Interviewer: The target is S-adenosylmethionine decarboxylase from Candidatus Saccharibacteria: MQMEQVQALIFTIRQADTTRLDDLAYAEKTVHTLAELAGLHALESVSHQFSPQGVSVSLLLAESHATIHTWPESRGAYLSIATCRPLSEDTIETLRQAIADAFYTNTITIESAIL

The starting nanobody, numbered sequentially along its chain, is: QVQLQESGGGLVQAGGSLRLSCAASAALSDGSGMGWYRQAPGKERAAAAAAFGGGSGHAADSVKGRFTISRDNAKNTVYLQMNSLKPEDTAVYYCAAGEPGRSGWDYWGQGTQVTVSS

This is the structural model for those sequences.
């Protein structure tokens, strides 16, 4: 009956490897694994490969969702996570480092809000 | 078709260490992810550690600072070093690897039991 507290996180990814950003299967596997590293349980996903480039992945989690949207032409992406169980600062830093490795970049900014 | 085989599990006292190995039957593509998952009795399988694109591995919060994933590409082998083990680490540990795809990991090992006694 009562709504849960929700944390919204956005990782803005820049100067990333364009081959990774344009690889639908890689992006889907990466978002799935990041959610599980954060202790979130993935259920289903839908995804799309755009022409001429770019991918979108939406991952349904047990009580939330995670997405990635990429723009290889700008070497960038937005990765968002919403969760009913706010993540610790340590978990968020683990995700940032994993994202950095996954997309070959250290240019990542993070914005978060508790709703 | 890649087959994965885990080894190194067993019984260990709390505070102890184990090193799990996962041998792959062939080299995996550069786009592969590799990881270790565990399933405790009555629980869903959960990630313990994963590595991307040949980079450094990352551990889940529950084992951060205690578990380290590494790989030896010359031997097609992935390792999980487990230190400062606790009874709650008791689980079947699975090696996983995946090539690009929508369904997550394409290849899984049979699992190796790790039991941590108090």
């Amino acid at each position: 009956m009562q709504m849960e507290q929700v944390q919204a996180l956005i990782f803005t990814i820049r100067q990333a490897d364009t081959t990774r950003l344009d690889d639908l299967a890689y992006a889907e596997k990466t978002v799935h694994t990041l959610a599980e590293l954060a202790g979130l349980h993935a259920l289903e996903s839908v995804s799309h490969q755009f022409s001429p480039q770019g991918v979108s992945v939406s991952l349904l989690l047990a009580e939330s969702h995670a997405t990635i949207h990429t723009w290889p032409e700008s070497r960038g992406a937005y990765l968002s996570i919403a969760t009913c169980r706010p993540l610790s600062e340590d978990t968020i830093e683990t995700l940032r480092q994993a994202i950095a490795d996954a997309f070959y970049t250290n240019t990542i900014t993070i914005e978060s809000a508790i709703l | 078709q890649v087959q994965l085989q885990e080894s190194g599990g067993g019984l260990v006292q709390a505070g102890g260490s184990l090193r799990l190995s996962c041998a792959a039957s062939a080299a995996l593509s550069d786009g592969s992810g590799m990881g270790w998952y565990r399933q405790a009795p009555g629980k869903e399988r959960a990630a313990a550690a994963a590595a991307f694109g040949g980079g450094s591995g990352h551990a889940a919060d529950s084992v951060k600072g205690r578990f380290t994933i590494s790989r030896d590409n010359a031997k097609n082998t992935v390792y999980l070093q487990m230190n400062s083990l606790k009874p709650e680490d008791t689980a079947v540990y699975y090696c996983a690897a995946g090539e690009p795809g929508r369904s997550g990991w394409d290849y899984w090992g049979q699992g190796t039991q790790v039991t941590v006694s108090s």

Designer: All structures and outcomes here are computed predictions, and real binding may differ.

Interviewer: How does p.Asp30Ser + p.Phe52Tyr + p.Arg102Asn change binding?

Designer: It erodes predicted binding, so the start remains the working design. Binder Phe52, in CDR2, packs against target Thr30, Thr33 and Ala102. A hydroxyl may fit poorly there, but the variant has no reliable pose to check.

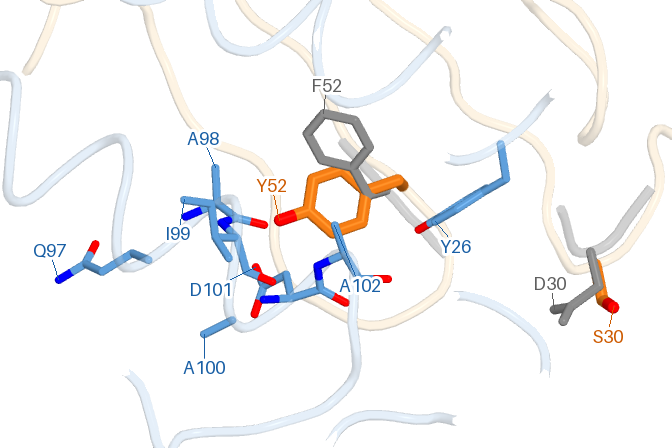
Mutations p.Phe52Tyr and p.Asp30Ser overlaid on the earlier pose near target Tyr26 and Ala102, with old side chains gray, new ones orange and target residues blue. Throughout, dashed lines are the polar contacts of just the one model drawn; the discussion ignores those that don't recur across predictions.

Interviewer: Does p.Ala50Gly + p.Ala59Val + p.Gly98Leu hold on as well as before?

Designer: No, it is predicted to hold less well, with no dependable placement. Glycine removes the methyl that binder Ala50 rests against target Leu37, which may contribute.

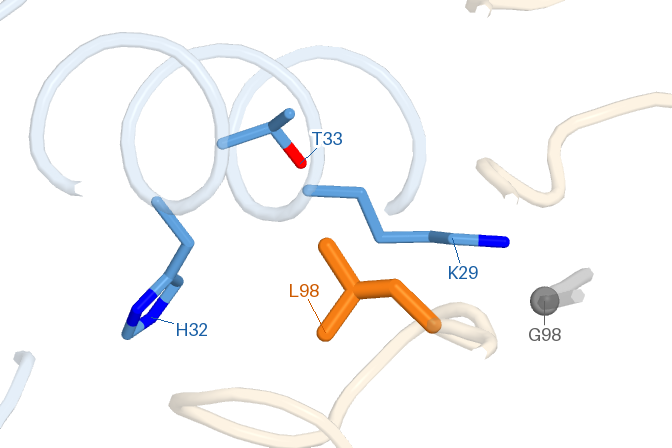
Mutation p.Gly98Leu beside target Lys29, His32 and Thr33.

Interviewer: Does p.Asp30Asn + p.Phe52Val + p.Gly101Lys hurt or help?

Designer: It hurts in the model, and the pose is uncertain. Binder positions 30 and 101 only graze the target beforehand, so losing Phe52's packing is a plausible cause.

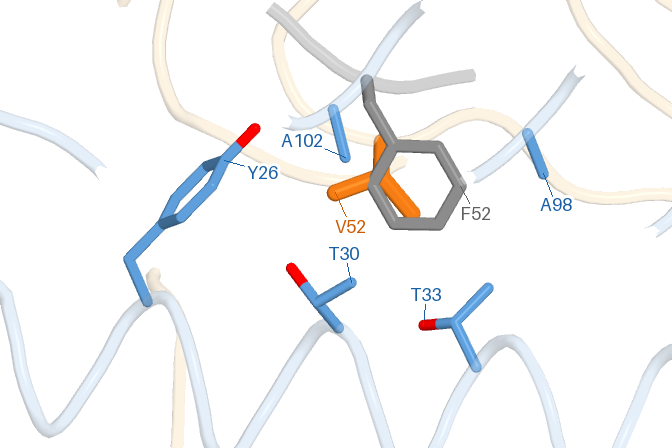
Mutation p.Phe52Val near target Thr30, Thr33 and Ala102.

Interviewer: Does p.Ala50Ile + p.Ala59Leu + p.Arg102His reduce binding?

Designer: Yes, predicted binding falls. The first two mutations add bulk near target Leu37 and Thr94, but without a trustworthy pose I cannot assign blame.

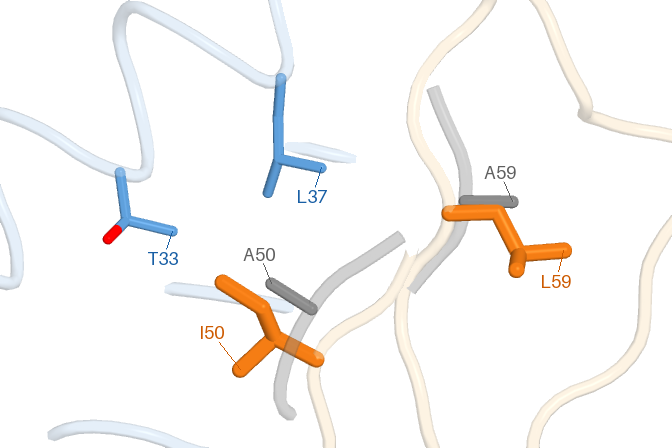
Mutations p.Ala50Ile and p.Ala59Leu with target Thr33 and Leu37.

Interviewer: What happens with p.Gly53Tyr + p.Gly101Met + p.Trp105Gln?

Designer: Computed binding weakens, and no clear pose emerges. Binder Gly53 hydrogen-bonds through its backbone to target Tyr104, an approach a large ring might obstruct.

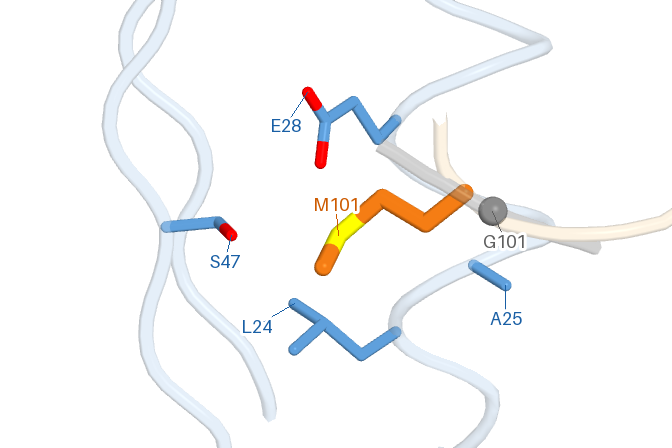
Mutation p.Gly101Met near target Ala25 and Glu28.

Interviewer: Is it true that p.Gly31Asp + p.Gly54Arg + p.Gly98Tyr binds more poorly?

Designer: No, it is predicted to bind far more strongly and becomes the working design. The glycines offered little contact. Now binder Asp31, in CDR1, forms a salt bridge with target Arg20 and a hydrogen bond to target Tyr104, which binder Arg54 just brushes. In CDR3, Tyr98 packs against target Tyr26 and Lys29. That lysine also trades a backbone hydrogen bond from binder Glu99 for a salt bridge with binder Asp106. The credit cannot be divided among the mutations.

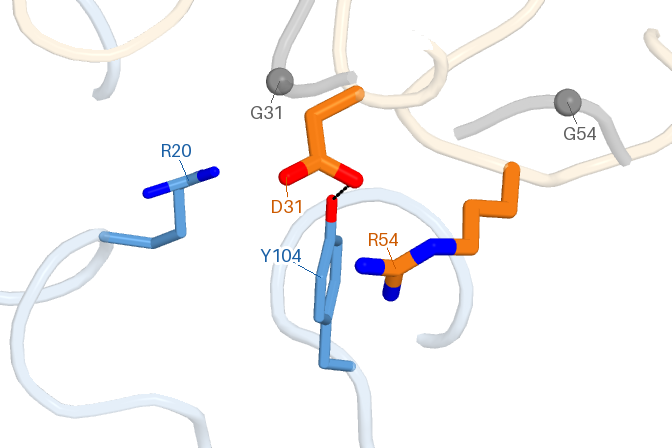
Mutations p.Gly31Asp and p.Gly54Arg with target Arg20 and Tyr104.

Interviewer: How does p.Phe52Lys + p.Gly53Trp + p.Asp106Ala affect binding?

Designer: It severely erodes predicted binding, leaving no credible pose. It puts a charge where binder Phe52 packs on a largely nonpolar patch and removes the salt bridge to target Lys29. Either could be costly.

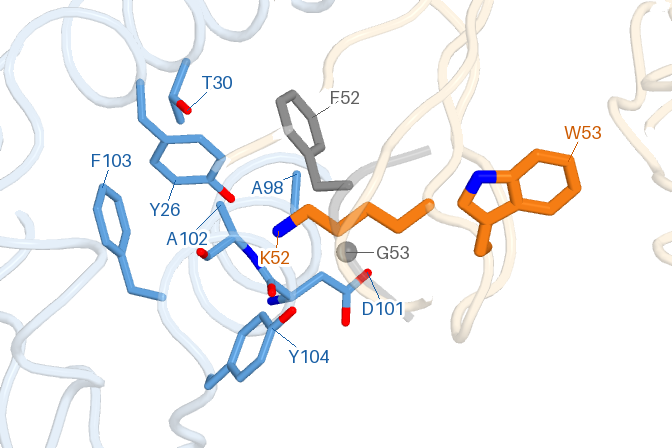
Mutations p.Phe52Lys and p.Gly53Trp overlaid on the earlier pose near target Thr30, Ala102 and Tyr104.

Interviewer: Does p.Asp31Met + p.Phe52Leu + p.His58Trp hold on as well?

Designer: No, its modelled hold is much weaker and its placement unresolved. Methionine cannot pair with target Arg20, and tryptophan may crowd the target helix where binder His58 packs and hydrogen-bonds to target Asp101.

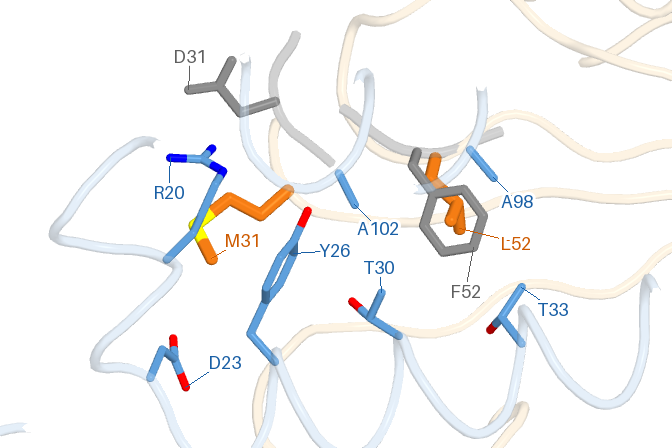
Mutations p.Phe52Leu and p.Asp31Met with target Arg20, Thr30 and Thr33.

Interviewer: Does p.Met34Val alone hurt or help?

Designer: It helps, by prediction, and joins the working design. Neither side chain at this CDR1 position steadily touches the target, so contacts don't explain the gain.

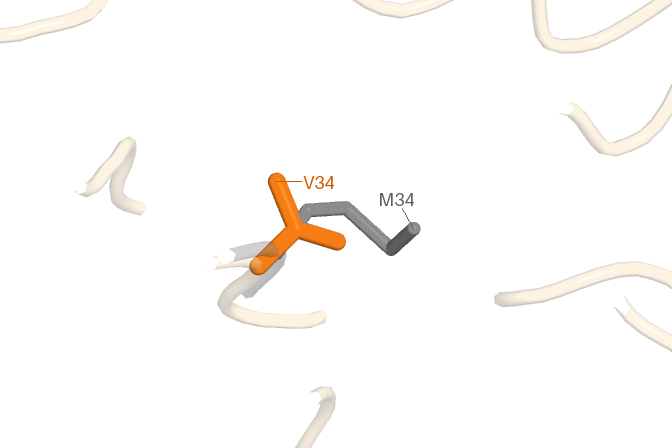
Mutation p.Met34Val, with no target residue close enough to draw.

Interviewer: Does p.Ser32Ala + p.Phe52Ile + p.Arg102Lys reduce binding?

Designer: No, predicted binding increases, and all three carry forward. Binder Ile52 keeps phenylalanine's contacts with target Thr33 and Ala102, but shifts from target Thr30, Ala98 and Asp101 toward Tyr26 and Lys29. Binder Arg54 now engages target Asp101 through packing, a salt bridge and a backbone hydrogen bond, perhaps outweighing the framework's lost hydrogen bonds to target Thr33 and Glu36. The other mutated positions make no steady contact.

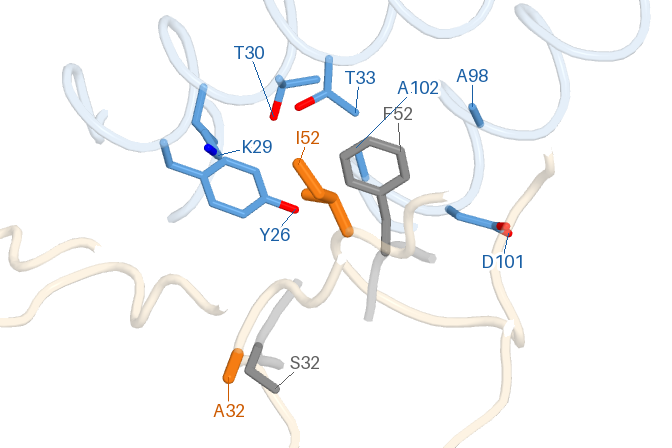
Mutations p.Phe52Ile and p.Ser32Ala with target Tyr26, Lys29, Thr33 and Ala102.

Interviewer: What if we go with p.Arg54Tyr + p.Tyr98Gly + p.Pro100Gln?

Designer: Expected binding gets much weaker. Binder Arg54 ties target Asp101 to the loop of Tyr104, Thr105 and Asn106, whereas tyrosine keeps only the packing on Tyr104. Binder Gly98 also gives up the packing on target Lys29. Both losses probably matter.

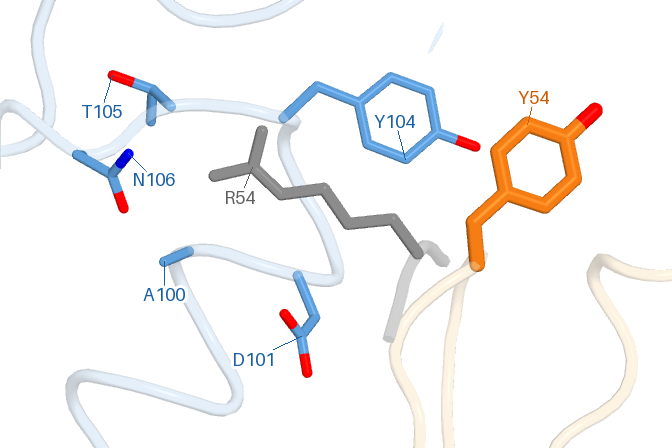
Mutation p.Arg54Tyr with target Asp101, Tyr104 and Asn106.

Interviewer: Would p.Asp31Val + p.Ala50Leu + p.Gly101Asp bind more poorly than the working design?

Designer: No, it binds more strongly in the prediction and takes over. Where alanine only skimmed the helix, binder Leu50 packs against target Thr33, Glu36 and Leu37. Binder Tyr37 gains a hydrogen bond to target Glu36, and binder His58 reaches target Leu37. This fuller packing seems to outweigh the costs: salt bridges to target Arg20 and Asp90 disappear, and binder Asp101 replaces a backbone hydrogen bond to target Asp23 with a close like charge.

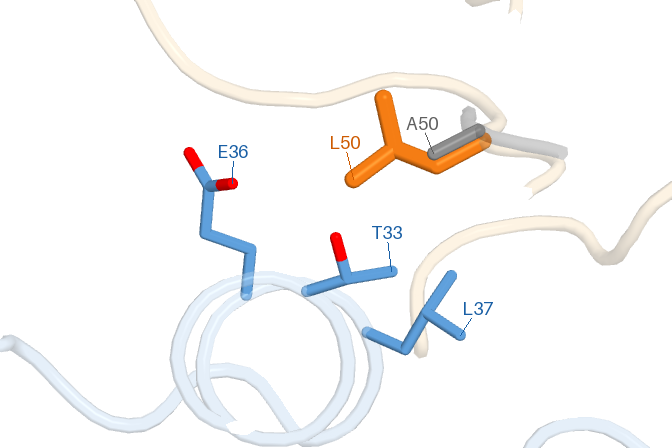
Mutation p.Ala50Leu with target Thr33, Glu36 and Leu37.

Interviewer: What does p.Gly53Tyr + p.Tyr98Phe + p.Pro100Phe do to binding?

Designer: It erodes computed binding sharply, with no settled pose. Binder Tyr98 hydrogen-bonds to the backbone of target Ala25, presumably through the hydroxyl that phenylalanine lacks. A ring at binder position 53 may also crowd target Tyr26 and Tyr104.

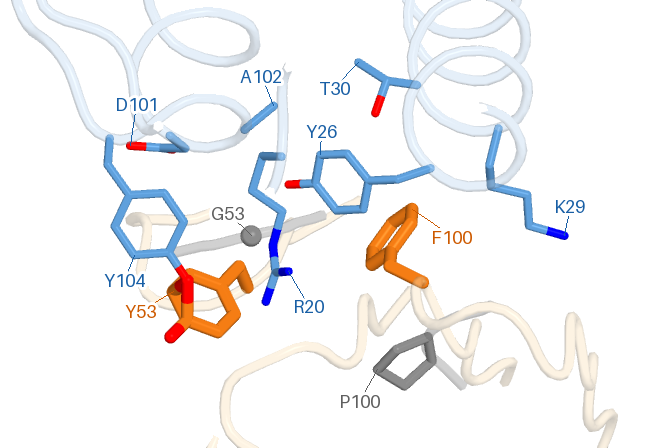
Mutations p.Gly53Tyr and p.Pro100Phe with target Arg20, Tyr26 and Tyr104.

Interviewer: Does p.Ile52Val + p.Gly53Lys + p.Arg54Lys keep its hold?

Designer: No, it is predicted to hold far less well, and the pose shifts. Binder Val52 packs on target Asp101 and Ala102 instead of Tyr26, Lys29 and Thr33. Binder Lys53 leans on target Tyr104, but Lys54 makes no steady contact, suggesting that charge alone cannot replace arginine here.

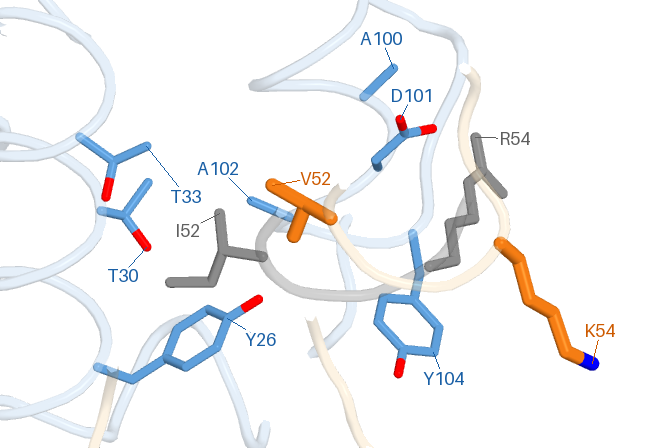
Mutations p.Ile52Val and p.Arg54Lys with target Tyr26, Thr33, Asp101 and Tyr104.

Interviewer: Does p.Ile52Tyr + p.Gly53His + p.Arg54Ile hurt or help?

Designer: It hurts predicted binding badly, and no pose is convincing. It brings two rings into a closely fitted stretch of CDR2, and isoleucine cannot supply arginine's salt bridge.

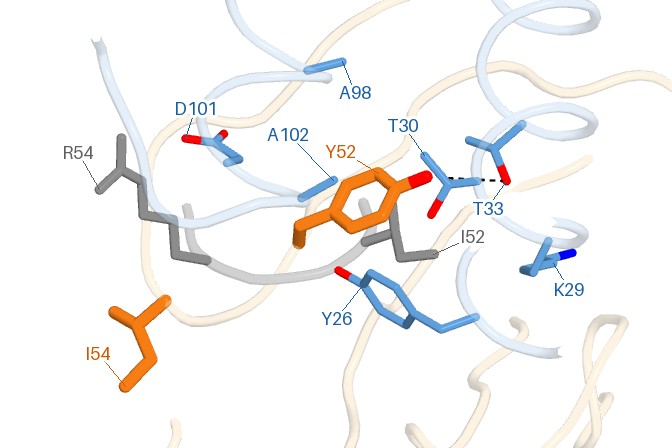
Mutations p.Ile52Tyr and p.Arg54Ile with target Tyr26, Thr33 and Asp101.

Interviewer: Does p.Gly55Asp + p.Asp101Gly + p.Lys102Arg reduce binding?

Designer: Yes, greatly in the model, despite removing the like charge beside target Asp23. Binder Asp55 could introduce another repulsion near target Asp101, though no reliable pose confirms it.

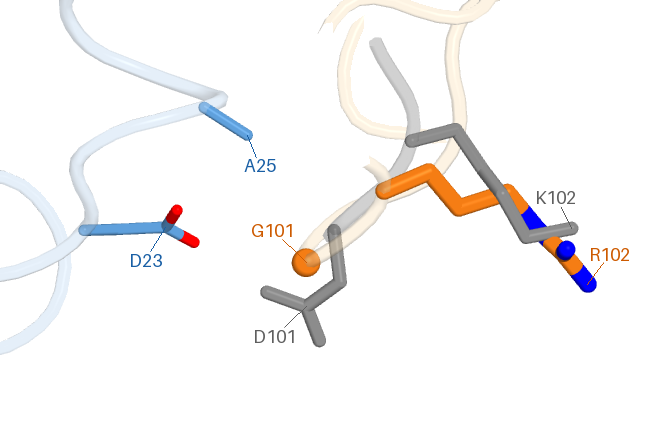
Mutations p.Asp101Gly and p.Lys102Arg with target Asp23 and Ala25.

Interviewer: What happens with p.Arg54Asp alone?

Designer: Predicted binding gets far weaker. Aspartate hydrogen-bonds to target Tyr104 but loses the links to target Asp101, Thr105 and Asn106. Binder Leu50 and Ile52 also lose some packing. This single mutation isolates position 54, where arginine's reach, charge and hydrogen-bond donors probably act together.

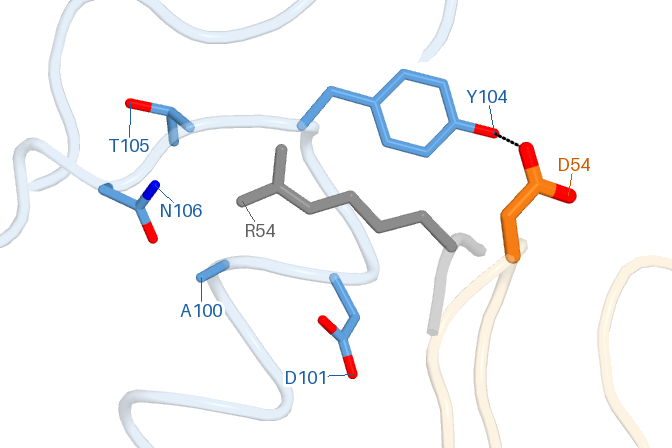
Mutation p.Arg54Asp with target Asp101, Tyr104, Thr105 and Asn106.

Interviewer: Is p.Leu50Lys + p.Arg54Met + p.Tyr98Glu a poorer binder than the working design?

Designer: Yes, much poorer by prediction, with no firm placement. Lysine and glutamate put charges where binder Leu50 and Tyr98 pack on the helix, while methionine is long but lacks arginine's polar tip.

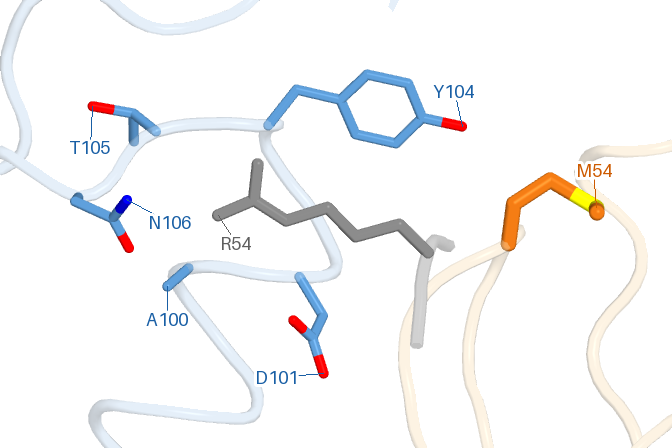
Mutation p.Arg54Met with target Asp101, Tyr104 and Asn106.

Interviewer: How does p.Gly53Met + p.Arg54Ile + p.His58Thr change binding?

Designer: It strongly erodes expected binding, and the pose is doubtful. Besides the loss of arginine, threonine is probably too short to match binder His58, which packs on target Leu37, Thr94, Gln97 and Ala98.

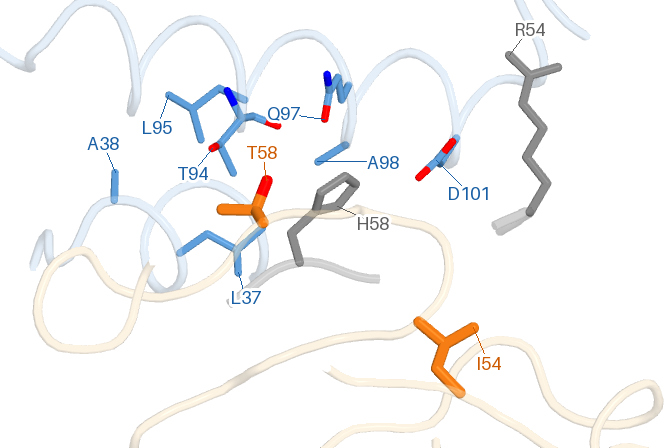
Mutations p.His58Thr and p.Arg54Ile overlaid on the earlier pose near target Leu37, Gln97 and Asp101.

Interviewer: Which design is best overall?

Designer: The working design completed by p.Asp31Val + p.Ala50Leu + p.Gly101Asp. It has a confidently modelled interface and is predicted to bind far better than the start: QVQLQESGGGLVQAGGSLRLSCAASAALSDVAGVGWYRQAPGKERAAAALAIGRGSGHAADSVKGRFTISRDNAKNTVYLQMNSLKPEDTAVYYCAAYEPDKSGWDYWGQGTQVTVSS

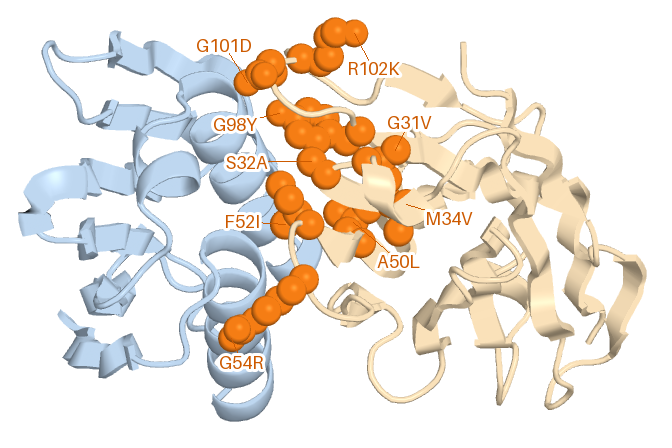
The final complex, with the target pale blue, the binder pale orange and side chains that differ from the start as orange spheres.

Interviewer: What does this target want from a binder?

Designer: The predictions favor packing along the target helix from Ala25 to Leu37, with leucine at binder position 50, isoleucine at 52 and tyrosine at 98. They favor arginine at binder position 54, linking target Asp101 to the neighboring loop, and histidine at 58, spanning both helices. Binder framework residues Tyr37, Asp61 and Lys64 add hydrogen bonds to target Glu36, Thr91 and Asp90, while valine at binder position 34 helps without steady contact.

They disfavor replacing binder Arg54, enlarging Gly53, or putting charges at 50, 52 and 98. Similar side chains may not be interchangeable either: variants with isoleucine at 50, or leucine or valine at 52, fare worse. Most of these preferences are inferred from combined mutations, so the case for arginine at 54 is the firmest at the interface.